# Antibody mutations at the interface with HigB

The target is the bacterial endoribonuclease HigB: MTIKSFASKKIKKFFETGQRGKISPQHARKLSHILDHIDAANDLIDVNFPGSNFHKLKGKLKDFYSIHVSGNWVVIFRFKNGNAYDIDYLDYH

The starting antibody Fv, numbered sequentially along each chain, is: VH: QITLKESGPTLVKPTQTLTLTCTFSGFSLEKNYAGVSWIRQPPGKALEWLASIWYDDKKYNNPSLKSRLTVTKDTSKNQVVLTMTNMDPVDTATYYCARAAQVVTNIATLDVWGQGTLVTVSS VL: DIQMTQSPSSLSTSVGDRVTITCRASQGIDDNLAWYQQKPGKAPKLLIYAADILYSGVASRFSGSGSGTDFTFTISSLQPEDVATYFCQQSKNGLFTFGQGTKLEIK

Modelled complex:
């Protein structure tokens, strides 16, 4: 399973370069670990971990999966043909 | 490589207590945040889930067998133990253990199975 | 508790045919549905989880669909090695329930 695309230029730059920009140091460490975890997973089964609240979203985002980062902040992505697409990091209520 | 293996008696008498051990390797419950489930299958019949135990010690038993089943873990040995009381000839089945993985919230699946052990209950 | 009903109980068809097996839950289970293949004398193997996600290493001729209470498993073009019994399984609320199985044979 590989990350094939990002919906956010900030998250793309962060994943590719390690430059956190405006992301807090606390969130950046967790976020980097989560992104590496997604990119390295052998199957979608391998993405889930305790505290992730890993689930499929409903409504407008029905094709997305959500991983908890901290507070209301989540990583979302689409799973398609064994790969992750449209990675985004957002405050989700 | 993830493997699981069932061990224990292959013949028990009616009313006796069955104790089966699942020994696994290639994962640990705590480090992989996984569970182990027990499933049985009478010869030529459907699969029946018995019980599950998770890394955080949460336990789930089949409601139809709840009073007969106990599941425990020993994380230092990578083992899970099933105890089933008051065995009867209708309990003759192949008993499997399997790794339970929580794919998403409230979705669990049995992604790796042991080879199974046939337990016969007979006088 | 949640009961799972598979249909048909058995099926005999030809190599190359499309195979369809259905599974119905007694109450809504969202997409908490997996499909397993079991060959004689062997442990079951996971094929599909979360109703429609193909397990890693499983052939692309296998697929699943559905949500809520009605689920479908499909083999797009039956192969000789697909002779087996197929089971659906729900896992809502940490309790597992299997369907009674569908025995698939080749004519």
């Amino acid at each position: 399973m590989t990350i094939k695309s990002f919906a956010s230029k900030k998250i793309k730059k962060f994943f590719e370069t390690g430059q956190r920009g405006k992301i807090s140091p606390q969130h950046a460490r967790k976020l980097s670990h989560i992104l590496d975890h997604i990119d390295a997973a052998n199957d979608l089964i391998d993405v889930n971990f305790p505290g992730s609240n890993f689930h499929k979203l409903k409504g407008k985002l029905k094709d997305f999966y959500s991983i908890h980062v901290s507070g209301n902040w989540v990583v979302i992505f689409r799973f398609k043909n064994g790969n992750a697409y449209d990675i985004d990091y957002l405050d989700y209520h | 490589q993830i493997t699981l293996k069932e061990s224990g008696p292959t013949l028990v008498k009616p009313t006796q207590t069955l104790t089966l051990t699942c020994t696994f390797s290639g994962f640990s419950l705590e480090k992989n945040y996984a569970g182990v489930s027990w499933i049985r299958q009478p010869p030529g019949k459907a699969l029946e889930w018995l019980a599950s135990i998770w890394y955080d010690d949460k336990k789930y038993n089949n409601p139809s067998l709840k009073s007969r089943l106990t599941v425990t873990k020993d994380t230092s040995k990578n083992q899970v133990v099933l105890t089933m009381t008051n065995m009867d000839p209708v309990d003759t089945a192949t008993y499997y253990c399997a790794r339970a993985a929580q794919v998403v919230t409230n979705i669990a699946t049995l992604d790796v199975w042991g080879q199974g052990t046939l337990v016969t209950v007979s006088s | 508790d949640i009961q799972m009903t598979q249909s048909p109980s058995s099926l005999s068809t030809s190599v190359g045919d499309r195979v369809t097996i259905t599974c119905r839950a007694s109450q809504g289970i969202d997409d908490n549905l997996a499909w397993y293949q079991q060959k004689p004398g062997k442990a079951p193997k996971l094929l599909i989880y979360a109703a429609d996600i193909l397990y890693s290493g499983v052939a692309s001729r296998f697929s699943g669909s559905g949500s809520g209470t009605d689920f479908t498993f499909t083999i797009s073009s039956l192969q000789p090695e697909d002779v087996a019994t197929y089971f659906c399984q729900q896992s809502k609320n940490g309790l597992f329930t299997f369907g009674q199985g569908t025995k698939l044979e080749i004519k």

Every structure and binding effect described here is computed, not measured.

## Heavy-chain Q102T and V104I

What do heavy-chain Q102T and V104I do? They are predicted to be harmless but no help, so the starting antibody remains the working design. Thr102 keeps the hydrogen bond to target Asn48, which uses the antibody's backbone. Ile104 still meets target Phe54 and His55 but loses Tyr65, while light-chain Ile53 gains target Leu44.

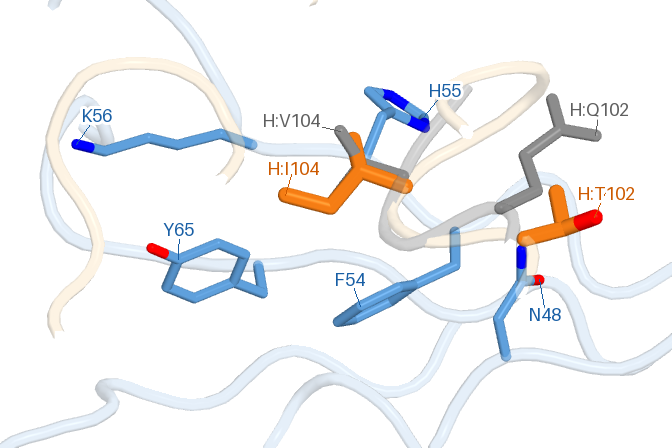
Heavy-chain Q102T and V104I, with old side chains gray and new ones orange, beside target Asn48, Phe54, His55 and Tyr65 in blue. Only one of the repeated predictions is pictured each time, with dashes for its possible hydrogen bonds; only those that persist from model to model count as bonds in the text.

## Heavy-chain Q102H and T105H, light-chain Y55N

How do heavy-chain Q102H and T105H fare with light-chain Y55N? The design scores below the working design. The original heavy-chain residues hydrogen-bond to target Asn48 and Phe54, and the tyrosine lies against target Asp43 and Ile45. The mutant cannot be placed reliably, so its contacts are unknown.

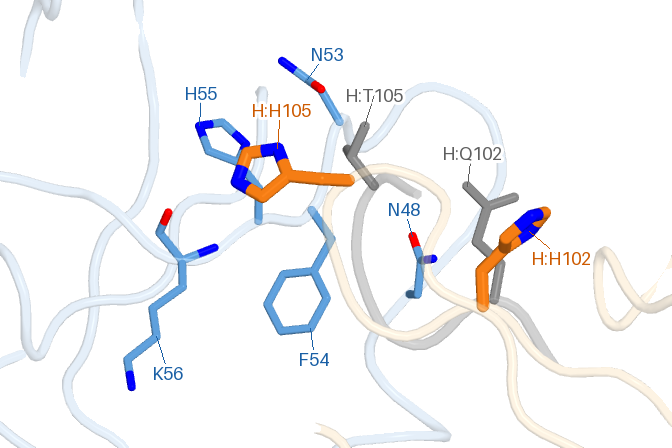
Heavy-chain Q102H and T105H, overlaid on the earlier pose, near target Asn48, Phe54 and His55.

## Heavy-chain Y33L and Y55V, light-chain Y49H

What if heavy-chain Y33L and Y55V accompany light-chain Y49H? The calculation disfavors the combination. It replaces heavy-chain rings at the target's Phe49–Pro50 patch and a light-chain tyrosine that hydrogen-bonds to target Asp43. No dependable pose emerges to show which change matters.

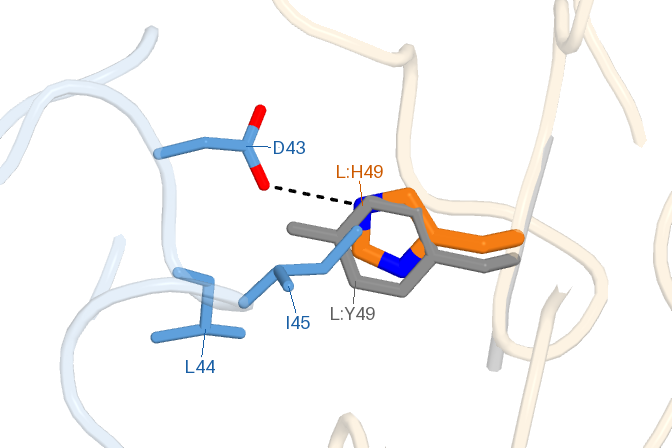
Light-chain Y49H beside target Asp43, Leu44 and Ile45.

## Heavy-chain Q102M, light-chain S56V

What comes of heavy-chain Q102M with light-chain S56V? The pair is predicted to diminish binding. Gln102 and Ser56 make backbone hydrogen bonds to target Asn48 and Asp43, respectively. The new pose is too uncertain to tell whether these survive.

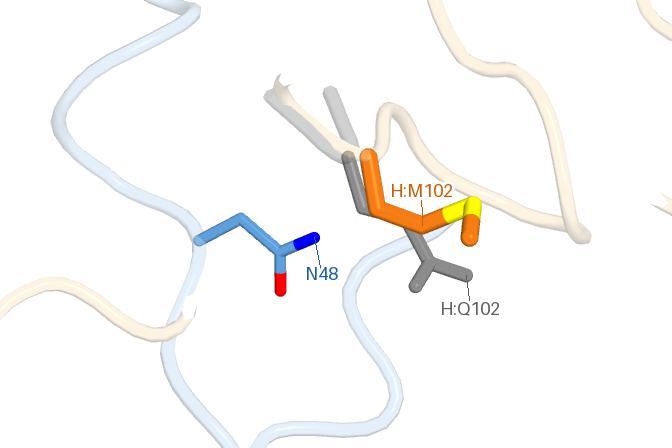
Heavy-chain Q102M, overlaid on the earlier pose, near target Asn48.

## Heavy-chain Y33V

What does heavy-chain Y33V do alone? It gives a far better predicted binder, which becomes the working design. Valine keeps tyrosine's contacts with target Phe49 and Pro50 and adds Asn48. Light-chain Ser56 gains a hydrogen bond to the backbone of target Asn42, while heavy-chain Thr105 loses one to target Phe54. The compact side chain may let the antibody settle more comfortably.

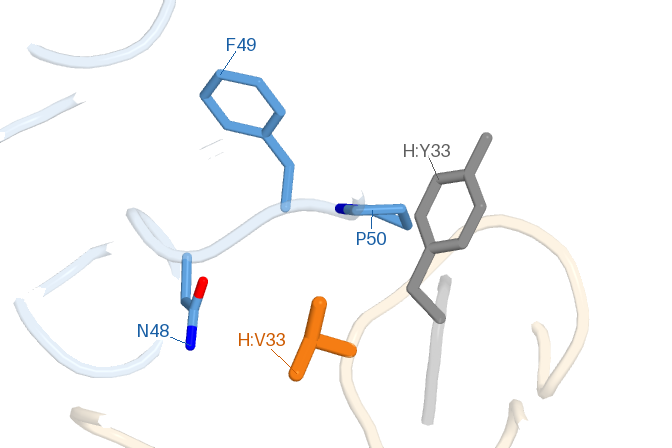
Heavy-chain Y33V beside target Asn48, Phe49 and Pro50.

## Heavy-chain V103Y and T109Y

How do the added rings of heavy-chain V103Y and T109Y fare? They are predicted to be harmful. Where Val103 only grazes the target, Tyr103 packs against target Leu44 and hydrogen-bonds to Tyr65. Position 109 stays on target Ile45. However, heavy-chain Asp111 and light-chain Tyr55 lose Ile45, and heavy-chain Val104 loses Tyr65, suggesting that the rings displace their neighbors.

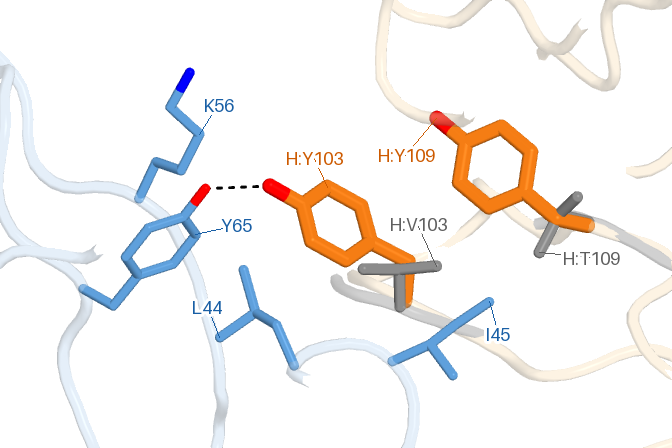
Heavy-chain V103Y and T109Y near target Leu44, Ile45 and Tyr65.

## Heavy-chain V103F and T105Y

What about heavy-chain V103F with T105Y? This design is a poorer predicted binder. Phe103 reaches target Leu44, Ile45, Phe54 and Tyr65, but Tyr105 gives up threonine's faint contact with target Phe54 and His55. Heavy-chain Asp111 and light-chain Tyr55 again lose Ile45, possibly a shared cost of rings at 103.

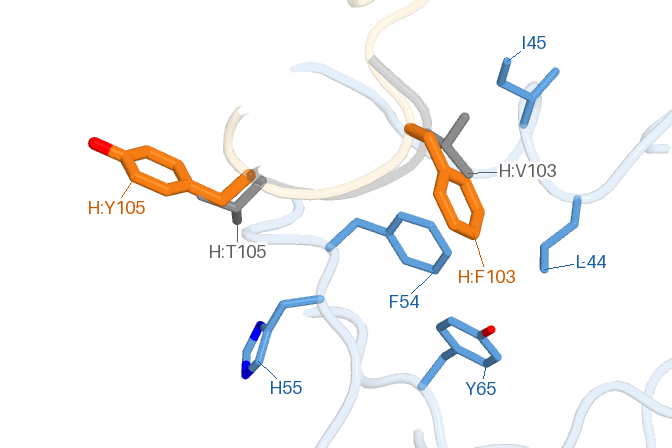
Heavy-chain V103F and T105Y near target Leu44, Ile45, Phe54, His55 and Tyr65.

## Light-chain Y55A

What is the effect of light-chain Y55A? It is predicted to diminish binding. Tyrosine covers target Asp43 and Ile45, whereas alanine only brushes Asp43. Heavy-chain Val103 and light-chain Tyr49 pick up target Leu44, apparently too little to replace the ring.

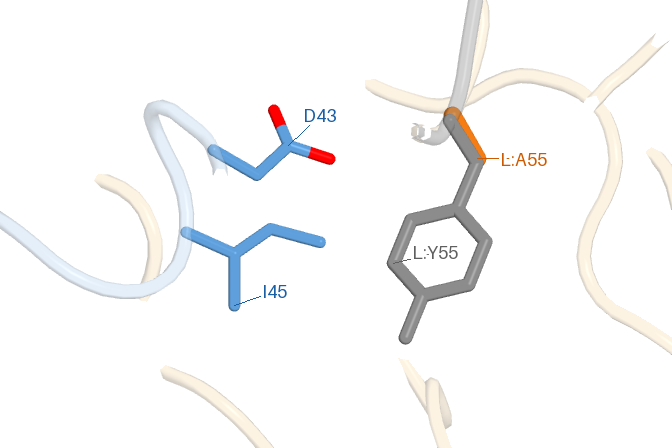
Light-chain Y55A beside target Asp43 and Ile45.

## Heavy-chain V33T and A101M

Where do heavy-chain V33T and A101M leave the antibody? It scores below the working design. Thr33 retains target Asn48, Phe49 and Pro50, and Met101 meets target Ile45 more fully than alanine does. These contacts do not explain the decline.

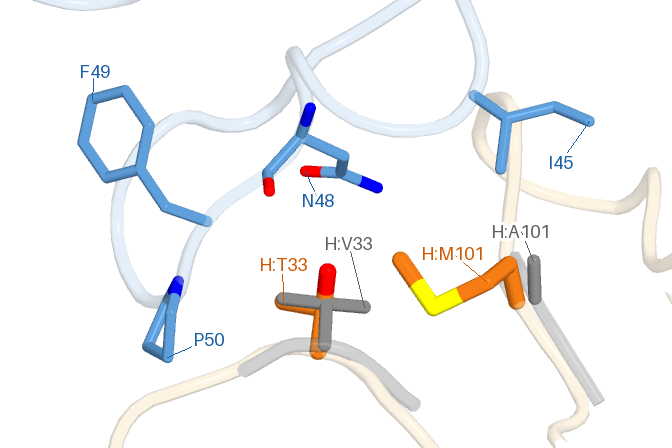
Heavy-chain V33T and A101M near target Ile45, Asn48, Phe49 and Pro50.

## Heavy-chain V104T and L110I

What follows from heavy-chain V104T and L110I? They are predicted to boost binding, and both enter the working design. Thr104, similar in shape to valine but more polar, keeps target Phe54, His55 and Tyr65. Position 110 has no stable target contact before or after.

Elsewhere in the heavy chain, Val103 gains target Ile45, Thr105 gains target Asn53, and Tyr55 loses target Pro50. Heavy-chain Asp111 is no longer close to target Asp46, which may ease charge repulsion. Neither mutation can be credited alone.

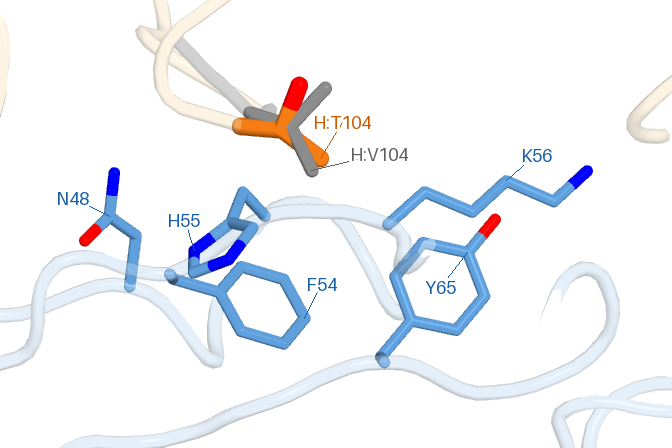
Heavy-chain V104T beside target Phe54, His55 and Tyr65.

## Heavy-chain L29M and N106D, light-chain I29V

How do heavy-chain L29M and N106D perform with light-chain I29V? The calculation favors them, and all three join the working design. None of these positions touches the target consistently before or after, so direct contacts leave the gain unexplained.

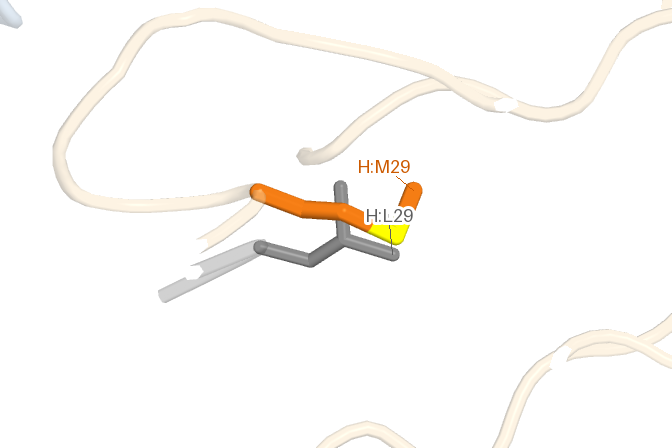
Heavy-chain L29M, with no target residue near enough to draw.

## Heavy-chain V33Y

What happens when heavy-chain V33Y restores the original tyrosine? The result is a poorer predicted binder, so valine stays. Both residues contact target Asn48, Phe49 and Pro50 here, suggesting that valine's advantage lies in its fit and not simply in reaching Asn48.

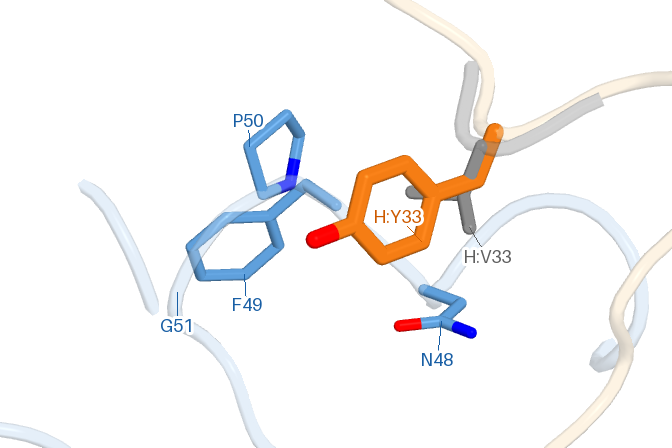
Heavy-chain V33Y beside target Asn48, Phe49 and Pro50.

## Heavy-chain A101F and T105M, light-chain L54I

What do heavy-chain A101F and T105M do alongside light-chain L54I? The design scores far below the working design. Phe101 adds packing against target Ile45, while Met105 and Ile54 preserve their predecessors' contacts. Losses elsewhere may be responsible: heavy-chain Arg99 loses its salt bridge to target Asp46, light-chain Tyr55 leaves target Asp43, and light-chain Ser56 loses its bond to target Asn42.

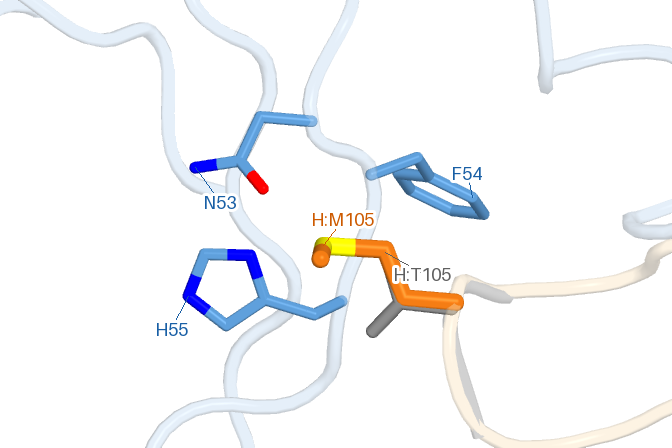
Heavy-chain T105M beside target Asn53, Phe54 and His55.

## Heavy-chain V103I and T109L

How does the interface respond to heavy-chain V103I and T109L? The pair is strongly disfavored by the calculation. Both positions still touch target Ile45, and heavy-chain Tyr55 regains target Pro50. However, heavy-chain Thr104 loses target Tyr65, and neighboring Thr105 loses target Asn53 and its backbone bond to Phe54. The extra bulk may push the loop out of alignment.

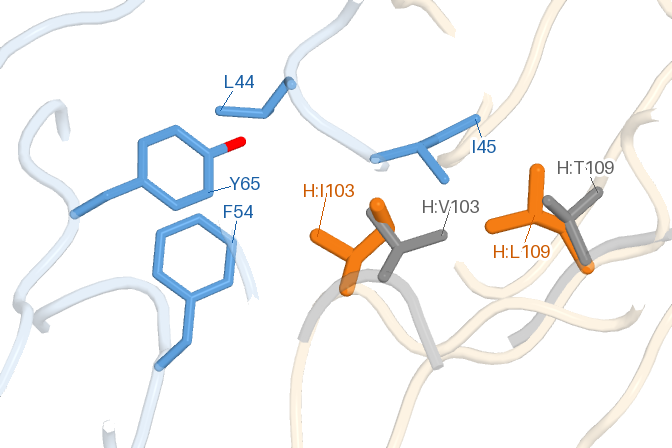
Heavy-chain V103I and T109L near target Ile45, Phe54 and Tyr65.

## Heavy-chain R99Y and D111S

What if heavy-chain R99Y and D111S remove two charges? The change is predicted to be harmful. Tyr99 offers no lasting contact in place of arginine's salt bridge to target Asp46, and Ser111 only skims target Ile45, where aspartate rests against it. Either loss could contribute.

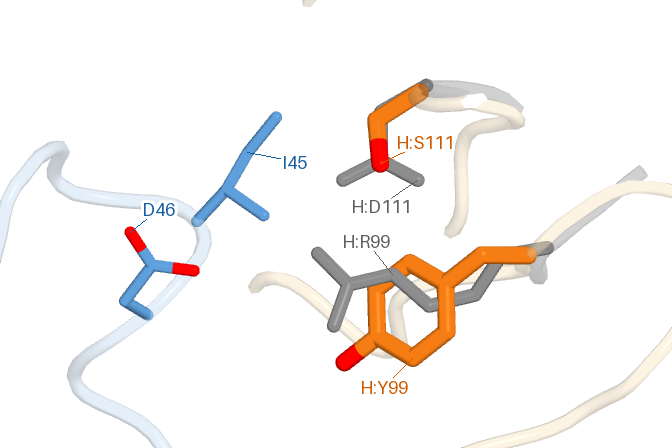
Heavy-chain R99Y and D111S near target Ile45 and Asp46.

## Heavy-chain E30Y, light-chain S56F

What results from heavy-chain E30Y with light-chain S56F? The design is a much poorer predicted binder, and its pose shifts. Ser56 hydrogen-bonds to target Asn42 and Asp43, whereas Phe56 lies against target Gly51 and His68. Position 30 trades a glancing contact with target Pro50 for one with Ile45. The original arrangement may not accommodate the larger residues.

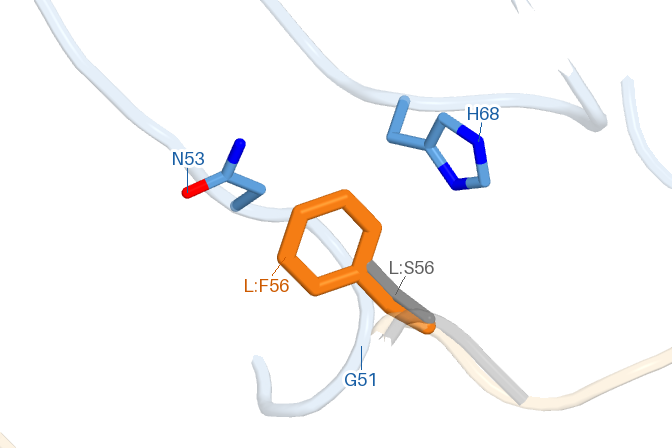
Light-chain S56F, with the old binder overlaid on the new pose, near target Gly51, Asn53 and His68.

## Heavy-chain T104V and D111Y, light-chain L54F

How do heavy-chain T104V and D111Y combine with light-chain L54F? They are predicted to diminish binding sharply. Val104 keeps threonine's contacts, and position 54 still just grazes target Asp43. Tyr111 stays on target Ile45 and adds a hydrogen bond to Asp46, but heavy-chain Arg99 loses its salt bridge there, plausibly a poor exchange. Heavy-chain Val103 and Thr105 also lose target Ile45 and Asn53, respectively, although Thr105 gains a bond to target Phe54.

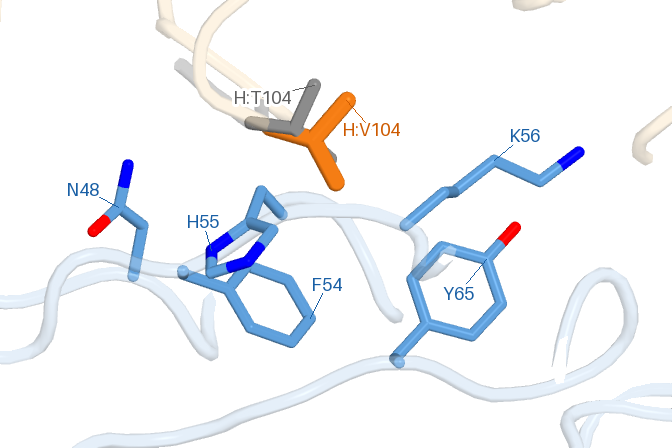
Heavy-chain T104V beside target Phe54, His55 and Tyr65.

## The final design and what HigB wants

The best design carries heavy-chain L29M, Y33V, V104T, N106D and L110I with light-chain I29V. It scores far above the start, and its interface is predicted with confidence.

Its sequence is: VH: QITLKESGPTLVKPTQTLTLTCTFSGFSMEKNVAGVSWIRQPPGKALEWLASIWYDDKKYNNPSLKSRLTVTKDTSKNQVVLTMTNMDPVDTATYYCARAAQVTTDIATIDVWGQGTLVTVSS VL: DIQMTQSPSSLSTSVGDRVTITCRASQGVDDNLAWYQQKPGKAPKLLIYAADILYSGVASRFSGSGSGTDFTFTISSLQPEDVATYFCQQSKNGLFTFGQGTKLEIK

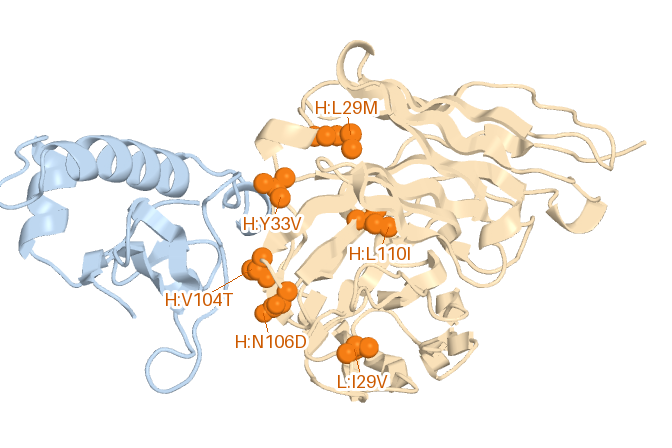
The final complex, with the target pale blue, the antibody pale orange and the mutated side chains as orange spheres.

The predictions favor a binder that surrounds target Ile45 and pairs with the acidic residues nearby. Heavy-chain Val103, Thr109 and Asp111 meet Ile45, while the rings of light-chain Tyr49 and Tyr55 cover both it and target Asp43. Positively charged heavy-chain Arg99 pairs with target Asp46, and small, polar light-chain Ser56 bonds to target Asn42 and Asp43.

Against target Asn48, Phe49 and Pro50, the calculation prefers compact valine to tyrosine at heavy-chain position 33, the clearest gain from a single mutation. Heavy-chain Gln102 and Thr105 supply backbone hydrogen bonds, and the modest threonines at 104 and 105 suit the surface around target Phe54 and His55.

The predictions argue against trimming light-chain Tyr55 to alanine. They also disfavor added bulk at heavy-chain 101, 103, 105, 109 and 111 or light-chain 56, though that evidence comes only from combined mutations. Larger side chains here often gain contacts of their own while established ones nearby disappear.